A lone leucine sits among three glutamates in a loop of the target, a clan AA aspartic protease from Sulfolobaceae. That loop and the neighbouring strands form the site for a helical minibinder of 73 residues.

Target sequence: MNLDLEVEGVTVKFKIDSGFDGECLVSYDIFRSLPGEELEGPPVRLSDGNMYATMMKMVKIKFLGKEIYAICIANSFINKNLIGEKLLERLQIILDYKNLQVKDP

Starting binder: MTESERRLLERMDAALSAGREWMARRYPGLVRARDFFEREGSATPEKVQRVIDDLRREGYDDDARALAAIRNA

Here is the predicted structure of the unmutated complex.
Amino acid sequence: MNLDLEVEGVTVKFKIDSGFDGECLVSYDIFRSLPGEELEGPPVRLSDGNMYATMMKMVKIKFLGKEIYAICIANSFINKNLIGEKLLERLQIILDYKNLQVKDP
Amino acid sequence: MTESERRLLERMDAALSAGREWMARRYPGLVRARDFFEREGSATPEKVQRVIDDLRREGYDDDARALAAIRNA
């Protein structure tokens, strides 16, 4: 399942990956274009079974008119855009809030 | 606490939550800073800069850089 999110003003198509233990992973090309300080990030194991060292940036994500800050990680050998369960849960809270505004009298 | 201060604390919480135990081991000074702001009930720009300076002085250069990056986000 895919989800488009605006990351620092740029729309990125993500694959939702419940096996990804993190918030956001972006391809290295996207990561290089993101503003902010590059910091050492947590290592990640991907579906190929390999462990990757990562870099990370704090990014602003816009979803349904709300802005939140999240950690996006990257590695120069990874060409994927993934949303993990940690970020998905935060996005679901925003979606539920918007639904209450429409449905709740 | 001001809106700006609240947003800073939210960013710190997001960063620390993303990597949980790994983040605490890699950036112990960032955890210390978050606990300090909690105890103080404030994170004014001057207080944040003082913490950054303290971290650098104590040899926690990476933590200082991380806190500065979070402040500037």

All structures and outcomes here come from a structural model, so they are plausible predictions that no measurement has verified. Each round mutates the baseline, the best binder so far.

What does Arg11His do in the binder's first helix?

Result: It is predicted to weaken binding. Histidine still lies against the target's Met58 and Tyr69, and binder Arg7 gains a hydrogen bond to Tyr69. However, binder Ala18 loses its backbone hydrogen bond to target Lys86, and binder Ala73 leaves Met58. A short ring may fit here less well than a flexible chain.

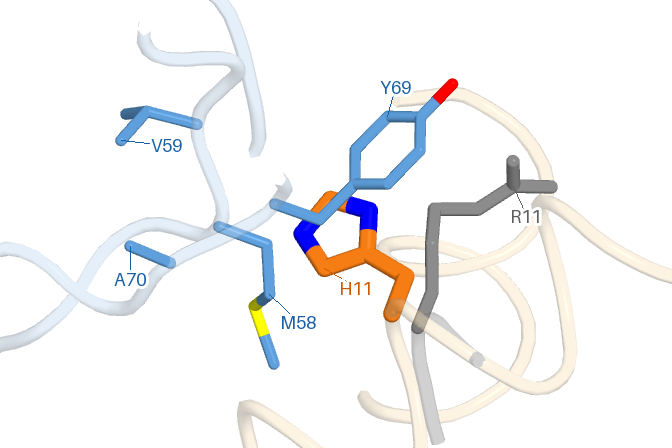
Arg11His near target Met58 and Tyr69, with the old side chain gray, the new one orange and target residues blue. Each close-up shows one of several predicted models, with close polar atoms joined by dashes; the discussion ignores those that don't recur across predictions.

How does Glu40Ala, in the binder's third helix, compare?

Result: Predicted binding is essentially unchanged. Neither side chain makes steady contact with the target, which probably explains why the charge is dispensable.

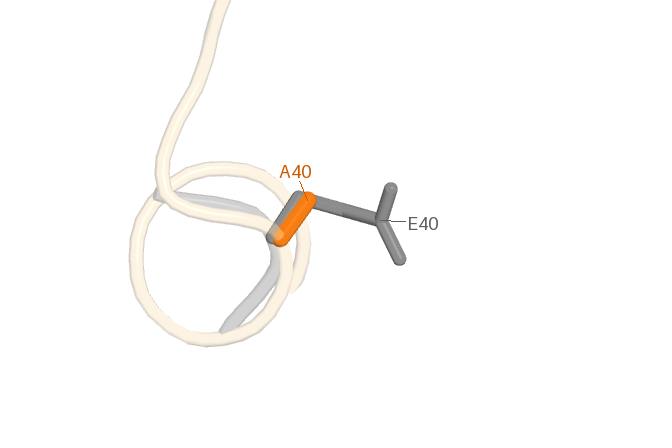
Glu40Ala on the binder, with no target residue close enough to draw.

What happens with Ala15Trp in the first helix?

Result: The model predicts a loss. Alanine touches only target Ile71, while tryptophan also reaches Leu39, Met56 and Met58. Yet the hydrogen bond to Lys86 disappears, as does the packing of binder Arg65 on target Glu37 and binder Ala66 on Leu39. The bulky ring may gain its contacts at its neighbours' expense.

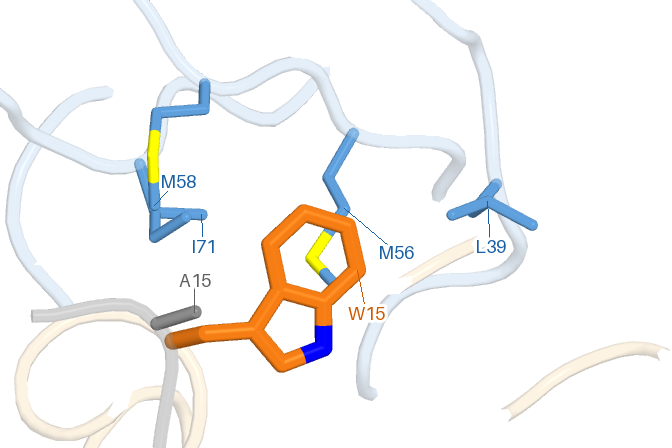
Ala15Trp with target Leu39, Met56, Met58 and Ile71.

What follows from Ala66Asp in the fifth helix?

Result: Binding is predicted to weaken sharply. Alanine rests on target Leu39, whereas the mutant cannot be placed reliably. A carboxylate is probably unwelcome against a leucine flanked by glutamates.

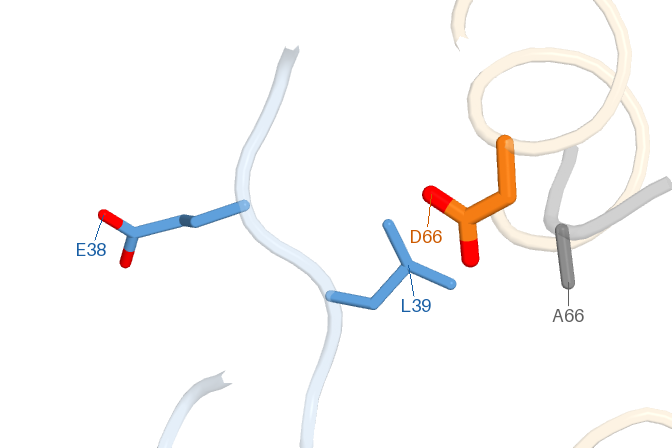
Ala66Asp beside target Glu38 and Leu39.

How does the binder respond to Tyr27Asp, in the loop after its second helix?

Result: This is a large predicted loss. Tyrosine hydrogen-bonds to the backbone of target Glu40 and lies against Met56; with aspartate, the model finds no dependable arrangement. The shorter side chain probably cannot reach that backbone, and it brings negative charge to an acidic loop.

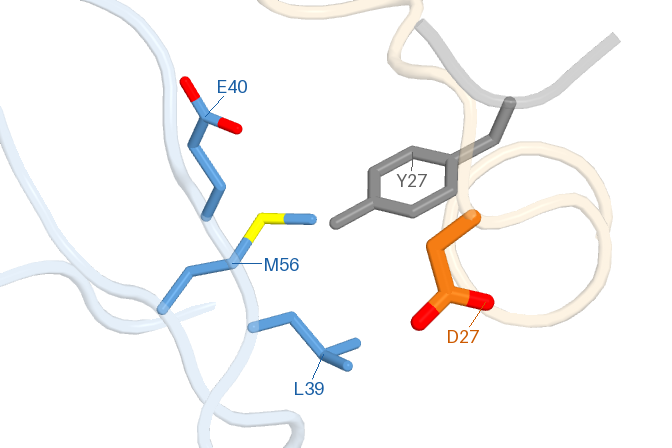
Tyr27Asp with target Leu39, Glu40 and Met56.

What is the effect of Ile70Leu in the fifth helix?

Result: Predicted binding weakens. Isoleucine only grazes target Met58, and leucine settles against it. Meanwhile binder Ala15 loses Ile71 and the hydrogen bond to Lys86 goes, suggesting that closer packing here unsettles the first helix.

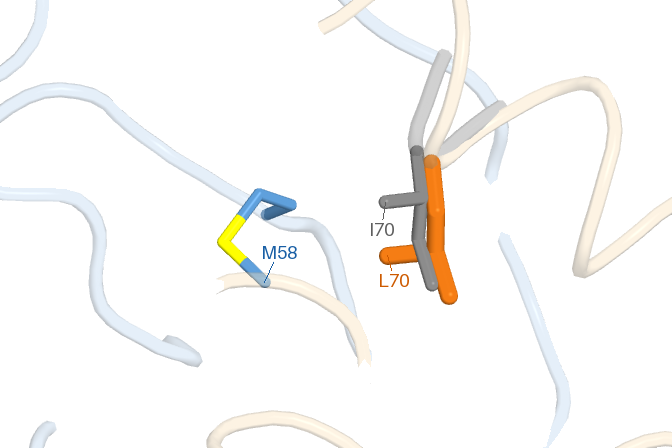
Ile70Leu next to target Met58.

And Arg65Met, on the same helix?

Result: A loss is predicted. Methionine keeps arginine's packing on target Glu37 and Leu39, but loses the salt bridge to Glu37 and the hydrogen bond to the Glu38 backbone. The Ala15 contact with Ile71 and the bond to Lys86 also go. This acidic stretch appears to need arginine's charged tip as well as its length.

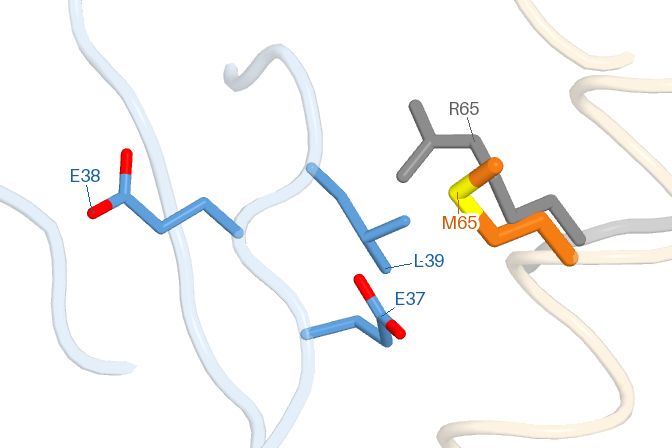
Arg65Met with target Glu37, Glu38 and Leu39.

What does the pair Ala15Arg/Ile70Leu do?

Result: It is predicted to weaken binding greatly. The original residues touch target Ile71 and, faintly, Met58; the mutant has no trustworthy placement. Ile70Leu alone costs less, so arginine probably adds to the damage, perhaps by putting charge on a hydrophobic patch.

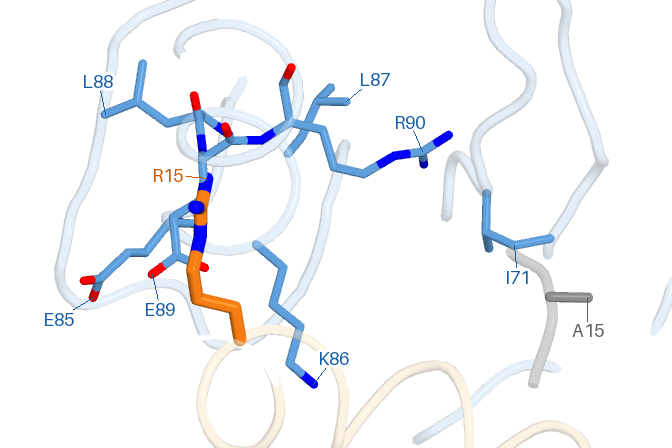
Ala15Arg, laid onto the earlier design's pose, near target Ile71, Lys86 and Arg90.

How does Arg65His/Ala66Arg fare in the fifth helix?

Result: The predicted loss is severe. Histidine makes no lasting contact, while the new Arg66 takes over the salt bridge to target Glu37 without alanine's contact on Leu39. The binder shifts, its Ala15 and Ala18 leave Ile71, and the bond to Lys86 breaks. Keeping the salt bridge seems insufficient, though neither mutation can be blamed alone.

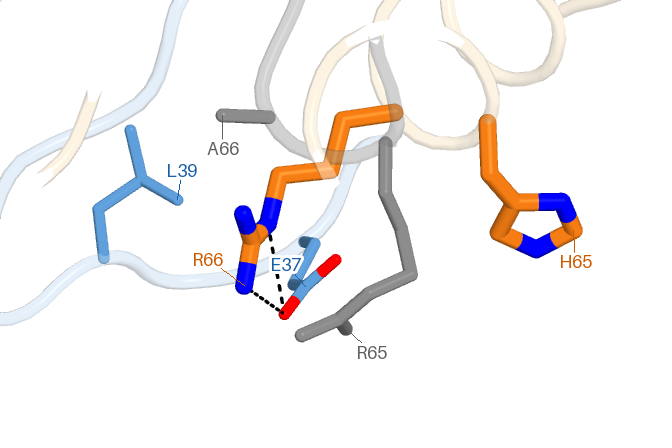
Arg65His/Ala66Arg with target Glu37 and Leu39, the old binder laid onto the new pose.

What comes of Ala18Leu, at the end of the first helix?

Result: It is predicted to strengthen binding and becomes the baseline. Leucine keeps the contact with target Ile71 and extends to Pro42. The backbone bond to Lys86 and the packing of binder Ala15 on Ile71 are lost, so bridging two nonpolar residues apparently outweighs both.

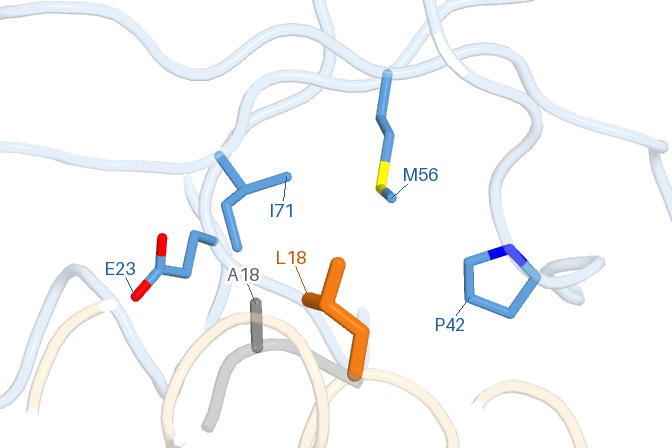
Ala18Leu with target Glu23, Pro42, Met56 and Ile71.

What about Gly19Asn in the adjoining loop?

Result: This is a predicted gain, and Asn19 joins Leu18 in the baseline. Glycine scarcely meets target Pro42, while asparagine rests against it. No new hydrogen bond appears, so fuller coverage of the proline is the likely benefit.

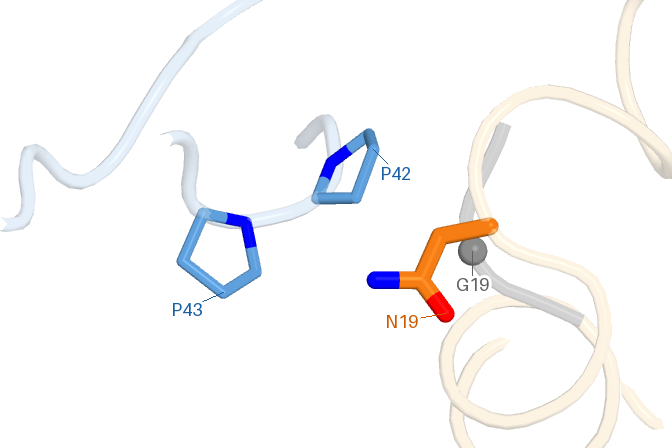
Gly19Asn beside target Pro42 and Pro43.

What does Tyr27Met do to this baseline?

Result: Predicted binding falls steeply. Methionine only brushes target Glu40, and binder Ala66 loses Leu39. Although long and flexible, methionine has no hydroxyl to supply tyrosine's hydrogen bond to the backbone.

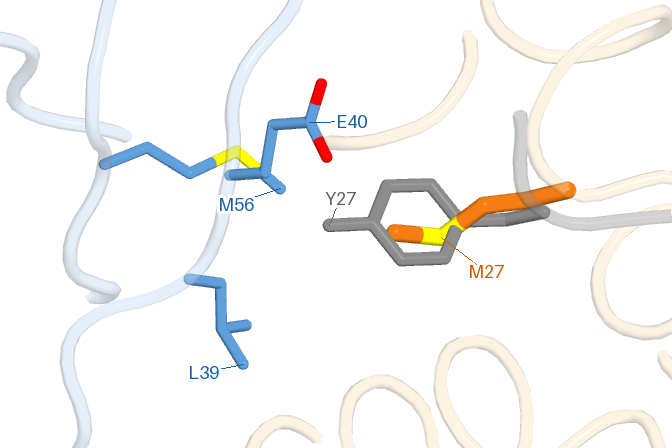
Tyr27Met with target Leu39, Glu40 and Met56.

How does Tyr27Leu/Ala66Ile turn out?

Result: A large loss is predicted, and the complex cannot be modelled with confidence. Leucine cannot reproduce the hydrogen bond to target Glu40, and isoleucine may crowd Leu39 where alanine fitted. Their separate contributions are unknown.

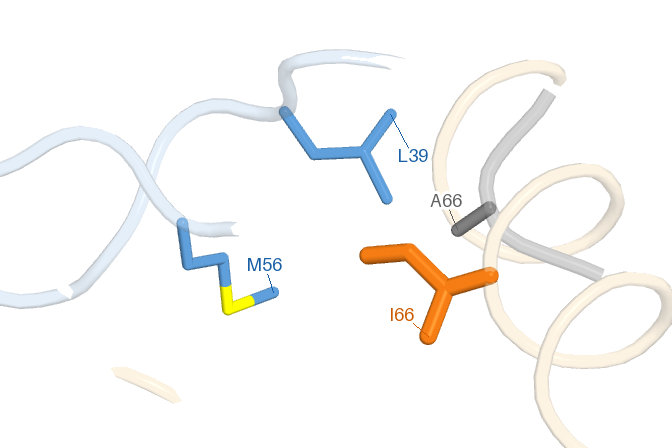
Ala66Ile near target Leu39 and Met56.

What happens with Tyr27Ile?

Result: It is predicted to weaken binding drastically, leaving the binder's position uncertain. Like the other replacements here, isoleucine lacks the long ring and hydroxyl that probably let tyrosine reach the backbone of target Glu40.

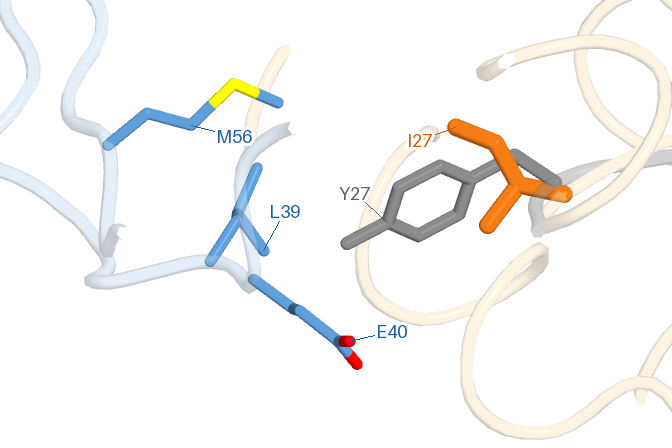
Tyr27Ile with target Leu39, Glu40 and Met56.

What does Ala15Phe bring to the first helix?

Result: Predicted binding stays about level, and the baseline keeps alanine. That alanine now just skims target Ile71, whereas phenylalanine contacts Leu39, Met56 and Ile71. The contacts do not explain why the extra packing earns nothing. Tryptophan fared worse, but on a different baseline.

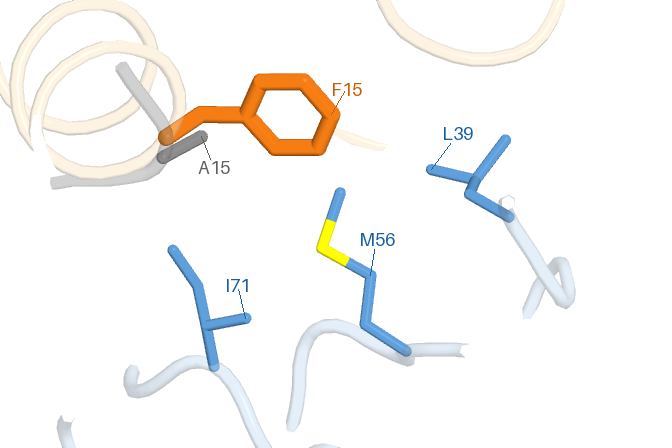
Ala15Phe with target Leu39, Met56 and Ile71.

What is the outcome of Arg11Lys/Leu18Val, both in the first helix?

Result: The pair is predicted to strengthen binding and is carried forward. Lysine retains target Met58 and Tyr69, and valine retains Pro42 and Ile71. Binder Arg7 now packs against Tyr69 and Ala15 returns to Ile71, although Arg65 gives up Leu39. Slimmer side chains may let the helix sit closer, but the credit cannot be divided between them.

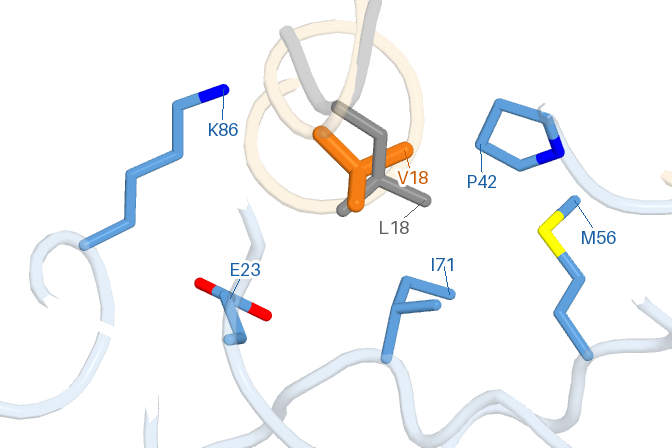
Leu18Val with target Pro42, Ile71 and their neighbours Glu23, Met56 and Lys86.

The best design overall carries Arg11Lys/Ala18Val/Gly19Asn. It has a confidently modelled interface and is predicted to bind much more strongly than the starting binder.

Final binder: MTESERRLLEKMDAALSVNREWMARRYPGLVRARDFFEREGSATPEKVQRVIDDLRREGYDDDARALAAIRNA

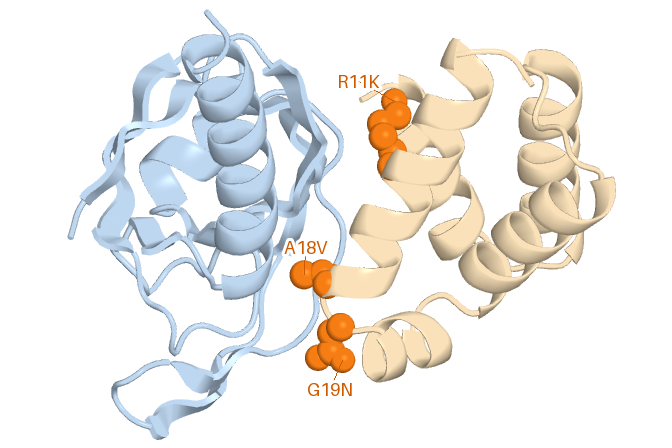
The whole final complex, with the target pale blue, the binder pale orange and the side chains that differ from the start as orange spheres.

Along the target's acidic loop, the predictions favor precise polar partners: tyrosine at binder position 27 for the Glu40 backbone, and arginine at 65 for Glu37 and the Glu38 backbone. Between them, a small alanine at 66 suits Leu39. Binder Trp22 covers target Glu40 through Pro43, Arg26 forms a salt bridge with Glu40, and Met23 meets Met56, though none of these three was varied.

On the nonpolar surface, the predictions favor modest side chains: valine or leucine at binder position 18 to span Pro42 and Ile71, asparagine at 19 against Pro42, and lysine or arginine at 11 across Met58 and Tyr69. Alanine suffices at 15, and isoleucine is preferred to leucine at 70. They argue against replacing Tyr27 or Arg65, putting charge at 15 or 66, and adding bulk that disturbs neighbouring contacts.